# A helical minibinder on outer membrane protein W

The surface we are looking at belongs to outer membrane protein W of Pseudomonadota, a β-barrel of the bacterial outer membrane. The binder came to cover a patch of neighbouring strands and adjoining loops, rich in aliphatic and aromatic side chains.

Here is the target: MKKLLPLMIAAAVTSPFAMAHQAGDILVRGGLAFVSPQESSTPVELEINDNMQLGLTLSYMMTDNWGVELLAATPFSHSVKLGGSEVAKIKHLPPTLMGQYYFGDAQSKVRPYVGIGVNYTTFFDEEGRGALAGTDVKVDDSWGVAGQVGIDMAITDRWFVNGSAWIMDIDTDVHTAIGTINTKVDPMAFMVGVGYRF

And here is the starting 78-residue minibinder: ELIAILLEVMKDPELYMDFWDNIFEILFAKFSKNKKSIKKALKAEKKVSKKIAKKTGNKKLAKSLKSITKSMLSNVLP

Predicted structure:
């Protein structure tokens, strides 16, 4: 049991009958998504914590190598701090549309991929906390560039495992009672999960 | 047409949530194969298709989503 993962990887690489991604396939992935903001802001320094949520992707293979993907997650919830004290709590949805290139071919059990695309992040349920309690907090929507890398490894004809990573440009303004704070959220995101090929 | 659907879903949080609820219902129907779950999945798809048609004025996109859903459920539909 301690060596199950190496055995599963070896089996996936050597199996001649597993089906891989091919043109027309619809892929759904689900797993744990970890988001780690690499934030910076001016004129004050805001701190934004990490968050973990259910991650979901829907991909369509346009060819055996080219795909398009919509990344989703359950809403992320973040605590925003100033000087170590919470001043706001916010939620956001970061839908991301990716164009992807998958290495290998339709017979490859291991399909590494890269992607580039666009992120649209909308914020909601902004709530002032601590020193800003009872005041309005508003975070502007953001459009930005996103990049990804990932790997799909076949388990069966239709099931596969996935590991992936994203970087996203998210630049927004946080409007508060004390002024507007320009904030670069710029998260790194990671996902581990399973996928199904329809 | 799929890319157009995804762009609309991306831009509208309510449609985004309904779209993913539909995907979840499709998966549940695909694996459970019972009549109730299939009916729920088709109902969820209709909700998303109506919103897409209303938002875009493009019924072709809504029909494309319906066709995709039927394809994903093809082995469990009567």
């Amino acid at each position: 049991m301690k060596k199950l993962l190496p055995l599963m990887i070896a089996a996936a690489v050597t199996s001649p009958f597993a089906m891989a991604h091919q043109a027309g396939d619809i892929l759904v992935r689900g797993g744990l998504a970890f988001v780690s903001p690499q934030e910076s802001s001016t004129p004050v320094e805001l701190e934004i914590n990490d968050n973990m949520q259910l991650g979901l992707t829907l991909s369509y293979m346009m060819t055996d190598n080219w795909g398009v993907e919509l990344l989703a997650a359950t809403p992320f919830s973040h605590s925003v701090k100033l000087g170590g004290s919470e001043v706001a709590k916010i939620k956001h949805l970061p839908p991301t549309l990716m164009g992807q290139y998958y290495f290998g071919d339709a017979q490859s059990k291991v399909r590494p991929y890269v992607g580039i695309g666009v992120n649209y992040t909308t914020f909601f349920d902004e709530e002032g906390r601590g020193a800003l309690a009872g005041t309005d907090v508003k975070v502007d929507d953001s459009w930005g560039v996103a990049g990804q890398v990932g790997i799909d490894m076949a388990i069966t004809d239709r099931w596969f495992v996935n590991g992936s990573a994203w970087i996203m440009d998210i630049d927004t303004d946080v409007h508060t009672a004390i002024g507007t704070i320009n904030t670069k959220v710029d998260p790194m995101a990671f996902m581990v999960g399973v996928g199904y090929r329809f | 047409e799929l890319i157009a659907i995804l762009l609309e879903v991306m831009k509208d949080p309510e449609l985004y949530m309904d779209f993913w609820d539909n995907i979840f219902e499709i998966l549940f129907a695909k694996f459970s194969k019972n009549k109730k779950s299939i009916k729920k999945a088709l109902k969820a798809e209709k909700k998303v298709s109506k919103k897409i048609a209303k938002k875009t004025g493009n019924k072709k996109l809504a029909k494309s989503l319906k066709s995709i859903t039927k394809s994903m459920l093809s082995n469990v539909l009567p």

Every structure and binding effect here was predicted by computer, and none should be taken as an experimental finding. A script chose the replacements, and each candidate was compared with the best design so far, which I will call the parent. Replacements always refer to binder positions.

## 1. F19Y

My guess from the prediction is that F19Y, in the second helix, weakened binding. The replacement added a hydroxyl to an aromatic ring. Neither the starting design nor this candidate could be placed reliably on the target, so contacts offered no explanation. Phe19 stayed.

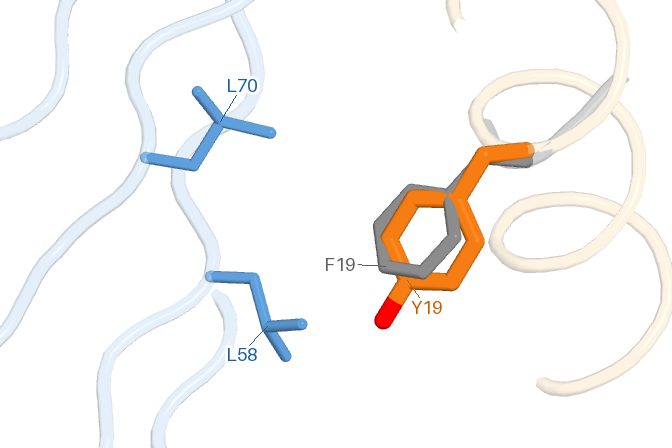
F19Y beside target Leu58 and Leu70, with the old side chain in gray, the new one in orange and target residues in blue. These views use one predicted model apiece and draw its polar contacts as dashes; the text counts only contacts that most of the models share.

## 2. L7K

L7K, in the first helix, probably left the binder holding less tightly, according to the model. A charge is generally costly on an oily surface, but with both placements uncertain, I cannot say that happened here. Leu7 was retained.

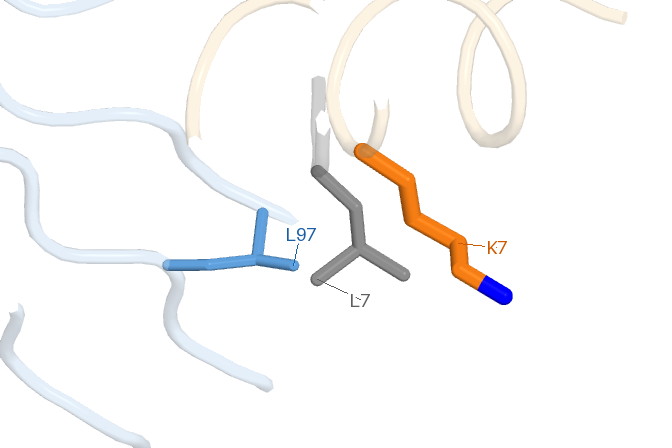
L7K beside target Leu97.

## 3. F31Q

For F31Q, in the second helix, the computed verdict was a better binder. A credible arrangement now emerged, with Gln31 resting against target Tyr196 and hydrogen-bonding to it. An amide can make that bond and phenylalanine cannot, which may have helped settle the binder. This candidate became the parent.

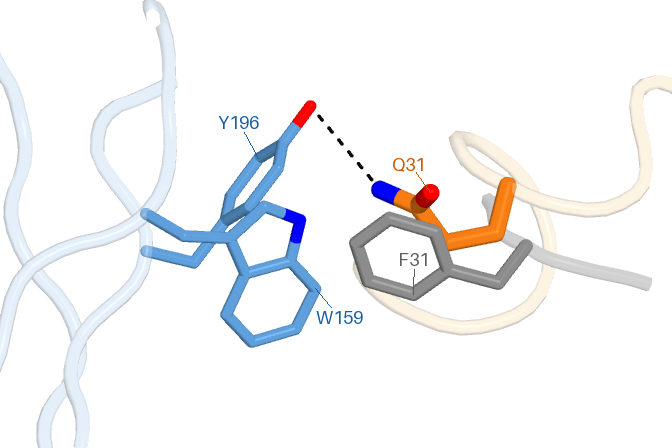
F31Q with target Trp159 and Tyr196.

## 4. F24H and N75Q

Swap in F24H and N75Q, and the binder came out far weaker in the prediction. In the parent, Phe24 of the second helix lay against target Leu56, while Asn75 of the fourth had no lasting contact. The candidate had no dependable placement. Losing a nonpolar contact might have mattered, but the pair could not be disentangled here, and both were dropped.

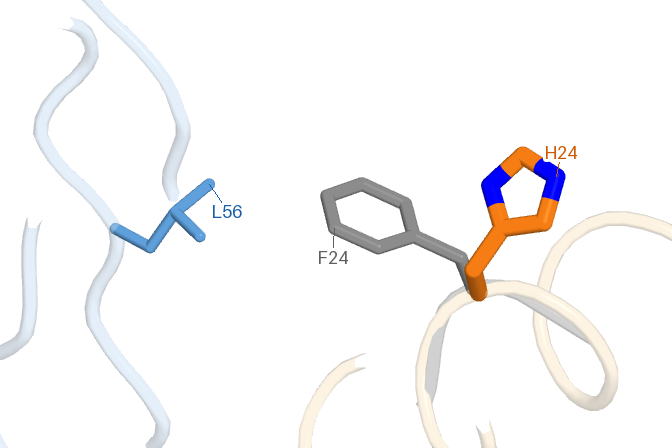
F24H near target Leu56, with the candidate superimposed on the parent's pose.

## 5. F19V and K30R

The change was F19V with K30R, both in the second helix, and the predicted hold was looser. Phe19 had touched target Leu58, and Lys30 had lain along target Tyr196 and Phe198. Valine has less reach than phenylalanine, and arginine has a broader charged tip than lysine. Either might explain why the candidate no longer docked convincingly. Neither was kept.

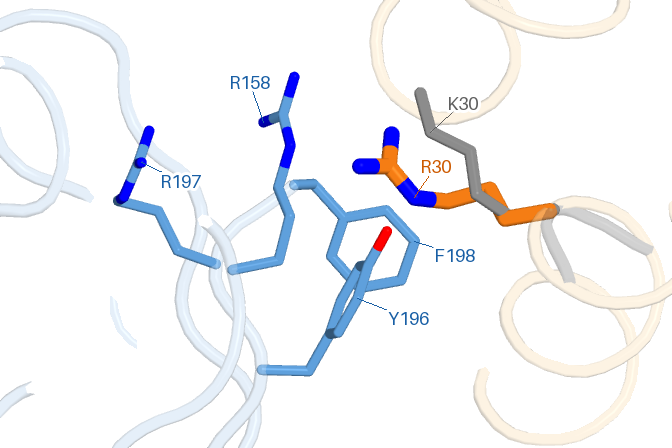
K30R near target Arg158, Tyr196, Arg197 and Phe198, with the candidate overlaid on the parent's pose.

## 6. L27H

My reading of the prediction is that L27H greatly weakened binding. Leu27, in the second helix, had nestled against target Tyr196 and Phe198, and with histidine the placement became uncertain. I infer that those rings were better served by a nonpolar partner. The parent stood.

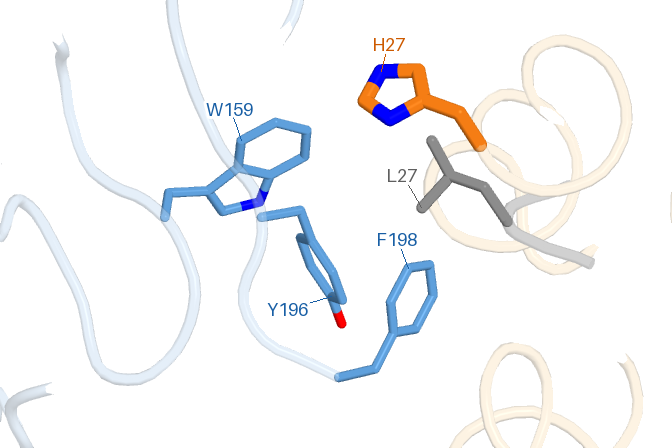
L27H with target Trp159, Tyr196 and Phe198.

## 7. L6M

L6M, in the first helix, probably tightened binding, the model suggested. Leu6 had touched target Leu70 and Leu97. Met6 kept both and also reached target Leu58 and Val68, so its longer, flexible chain plausibly fitted this oily patch better. Elsewhere, binder Leu2 picked up target Ile26, while binder Phe24 let go of target Leu56. This became the new parent.

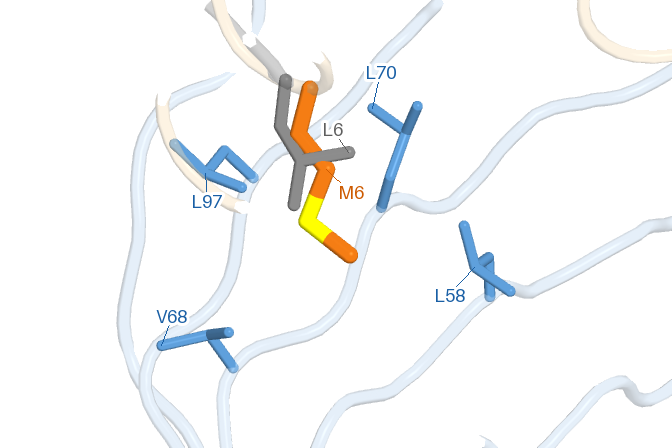
L6M among target Leu58, Val68, Leu70 and Leu97.

## 8. K30A

For K30A, the computed verdict was an essentially neutral change. Alanine still touched target Tyr196 and Phe198, suggesting that lysine's length and charge were dispensable. Binder Leu27 moved from those rings to target Val28 and Trp159, and binder Phe24 met target Leu54. With no clear gain, the parent kept Lys30.

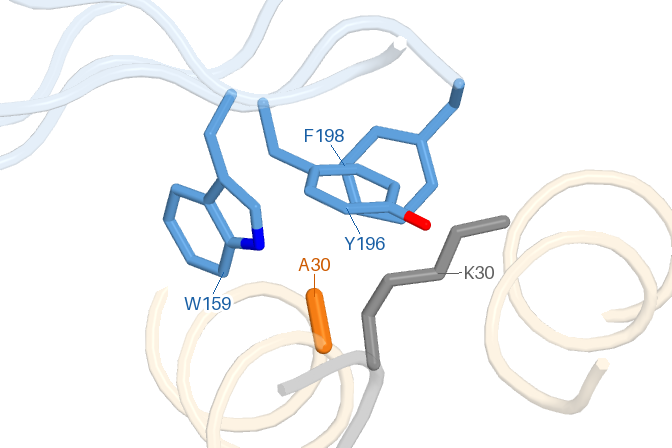
K30A with target Trp159, Tyr196 and Phe198, the parent being superimposed on the new pose.

## 9. F24H

Swap in F24H alone, and the binder ended up far weaker by prediction. Phe24 had no persistent target contact in this parent, yet the histidine candidate could not be placed with confidence. The contacts did not explain so large a loss. Phe24 remained.

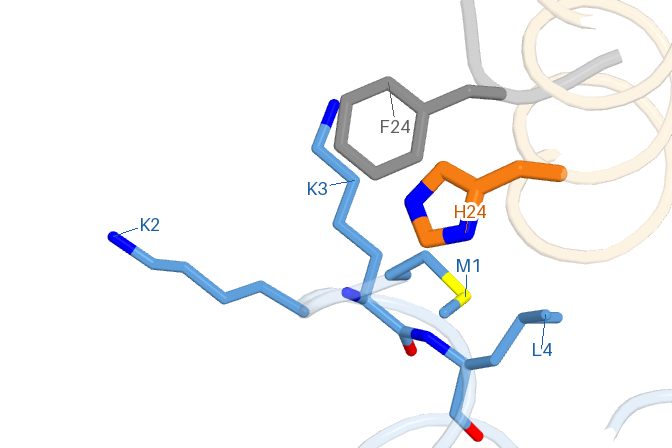
F24H with target Met1, Lys2, Lys3 and Leu4.

## 10. I26M

The change was I26M, in the second helix, and the modelled hold was looser. Binder Ile26 had leaned on target Phe198, whereas methionine found no stable partner, although binder Phe24 regained target Leu56. Perhaps the compact, branched isoleucine presented a firmer surface to the ring. Isoleucine stayed.

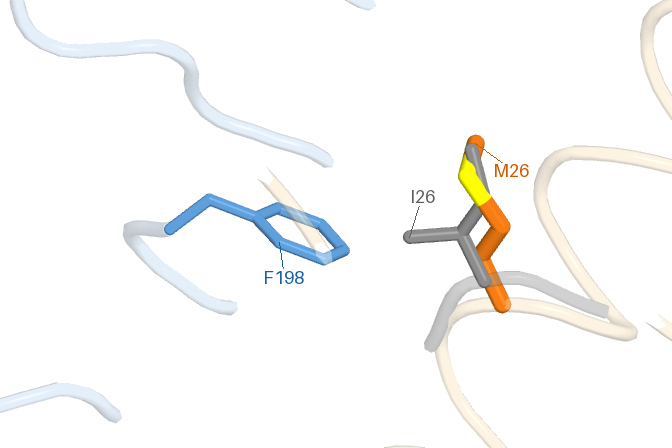
I26M beside target Phe198.

## 11. L27G

My guess, going by the model, is that L27G weakened binding a great deal. Glycine removed the side chain that had met target Tyr196 and Phe198, and no reliable arrangement remained. Glycine also tends to loosen helices. Taken with the histidine result, this suggested a need for a substantial, nonpolar, helix-friendly residue, and Leu27 was kept.

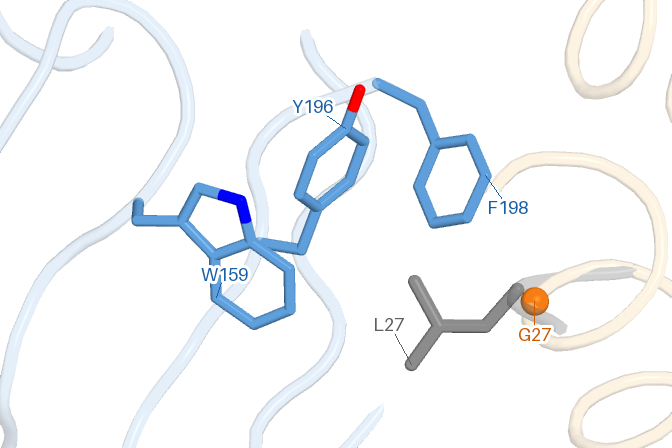
L27G with target Trp159, Tyr196 and Phe198.

## 12. M10Y

M10Y, in the first helix, probably loosened binding, as computed. Met10 had fitted among target Pro95, Thr96, Leu97, Val118, Asn119 and Tyr120. Tyrosine kept Pro95 and Leu97 and added Leu70 and Trp143, but lost the rest. New contacts from binder Ile3 to target Tyr60 and binder Met6 to target Glu69 did not compensate. A rigid ring apparently could not follow this surface as methionine had, so the parent was unchanged.

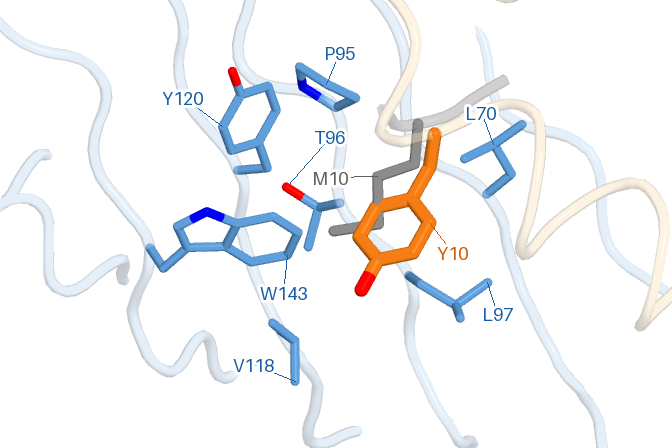
M10Y among target Leu70, Pro95, Thr96, Leu97, Val118, Tyr120 and Trp143.

## 13. L2D

For L2D, at the start of the first helix, the predicted verdict was a far worse binder. Leu2 had rested on target Ile26 and Tyr60, and the candidate had no trustworthy placement. A short, charged aspartate would presumably be a poor match for those largely nonpolar neighbours. It was discarded.

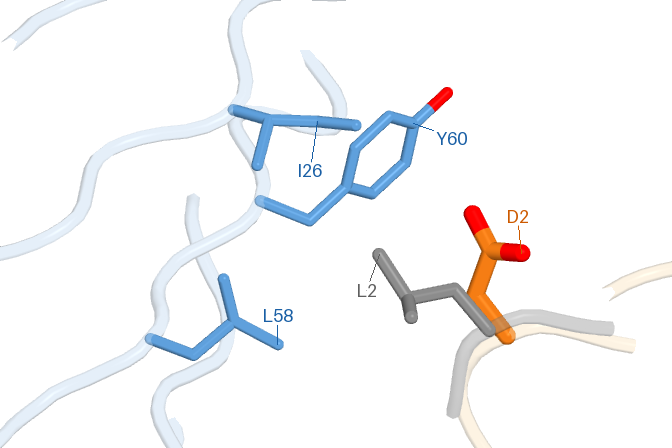
L2D near target Ile26, Leu58 and Tyr60, with the candidate laid over the parent's pose.

## 14. W20H and K30A

Swap in W20H and K30A, both in the second helix, and the binder came out far stronger in the prediction. Trp20 had spread across target Leu56, Thr57, Leu58, Leu70 and Ala72. The smaller His20 kept Leu56 and turned to target loop residues Ala73 and Thr74. Ala30 retained target Tyr196 and Phe198 and added Trp159.

Other binder residues shifted too: Leu2 gained target Leu58, Met10 gained target Trp143, and Pro13 gained target Leu93, while Leu27 left target Tyr196 and Phe198. Perhaps removing bulk let the helices seat better. K30A alone had been neutral on this same parent, which pointed to W20H or to the combination, though W20H was never tried alone. Both were carried forward.

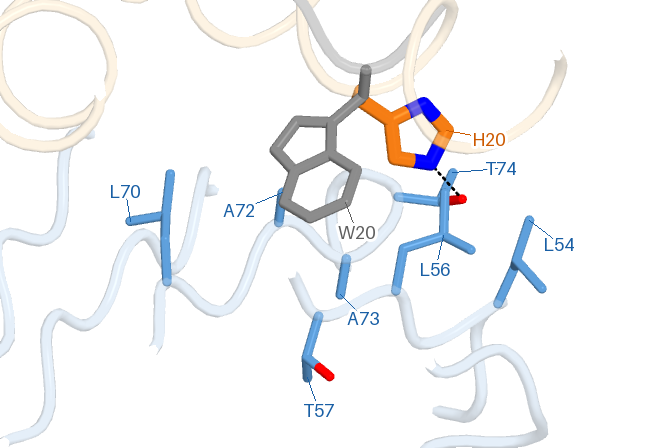
W20H with target Leu54, Leu56, Thr57, Leu70, Ala72, Ala73 and Thr74.

## 15. F24H

The change was F24H, now on the parent carrying His20 and Ala30, and the predicted hold was tighter. Phe24 had touched target Leu54, and His24 touched both Leu54 and Leu56. Binder His20 gained a hydrogen bond to the backbone of target Thr74. Binder Met6 reached target Glu69 and binder Val76 reached target Phe198, while binder Leu2 lost target Ile26.

Remember that this same replacement had fared very badly before. I infer that its value depended on how the second helix was seated, which the previous pair of replacements may have altered. This candidate became the parent.

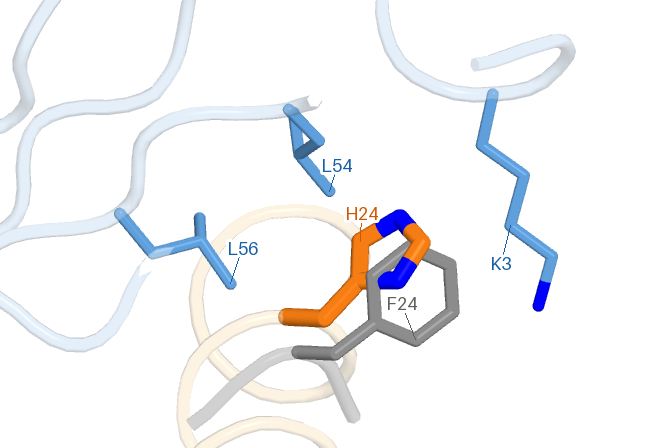
F24H with target Lys3, Leu54 and Leu56.

## 16. Q31I

My guess from the prediction is that Q31I left binding about the same. In this parent, Gln31 touched target Pro6 and Trp159 and no longer bonded to Tyr196. Isoleucine kept only Trp159, while binder Leu2 regained target Ile26 and binder Met6 lost target Glu69. An amide was evidently unnecessary by this stage, so the earlier gain may have owed something to removing phenylalanine. Gln31 stayed.

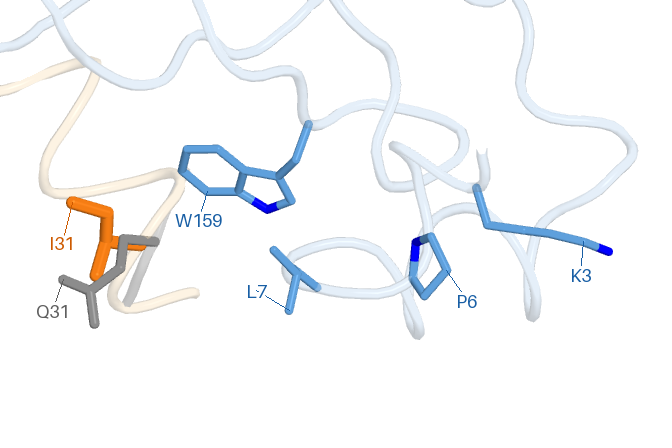
Q31I with the target's Lys3, Pro6, Leu7 and Trp159.

## What this target wanted

The best design was candidate 15, carrying L6M, W20H, F24H, K30A and F31Q. It had a confidently modelled interface and was predicted to bind far better than the start.

Its sequence was: ELIAIMLEVMKDPELYMDFHDNIHEILFAAQSKNKKSIKKALKAEKKVSKKIAKKTGNKKLAKSLKSITKSMLSNVLP

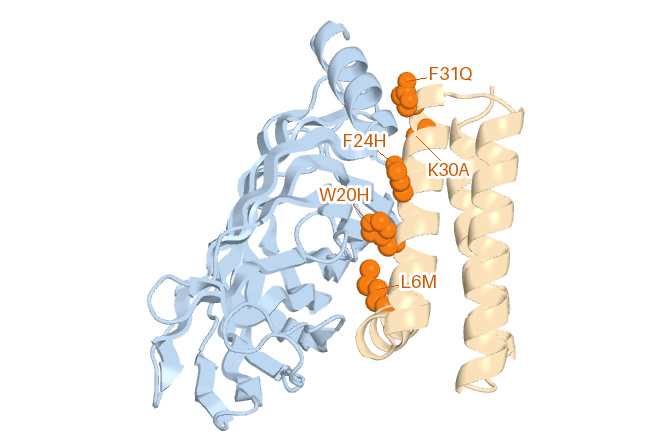
The whole final complex, with the target in pale blue, the binder in pale orange and side chains that differ from the start as orange spheres.

On the binder's first helix, the predictions favored nonpolar side chains: leucine at 2 against target Leu58 and Tyr60, leucine at 7 against target Leu97, and flexible methionines at 6 and 10 across the strands around that same leucine.

On the second helix, they favored phenylalanine at 19 against target Leu58 and Leu70, isoleucine at 26 against target Phe198, and leucine at 27 against target Val28 and Trp159. Histidine at 20, bonding to target Thr74, was favored together with alanine at 30, and histidine helped at 24 only once those were present. Position 31 accepted glutamine or isoleucine. Binder Tyr16 and Lys33 supplied hydrogen bonds to the backbone of target Ala73 and to target Tyr196, respectively, though neither was varied.

The predictions argued against aspartate at 2, lysine at 7, tyrosine at 10 or 19, methionine at 26, and histidine or glycine at 27. Overall, they favored a well-fitted nonpolar face with a few polar contacts, and each replacement had to be judged in the company of its neighbours.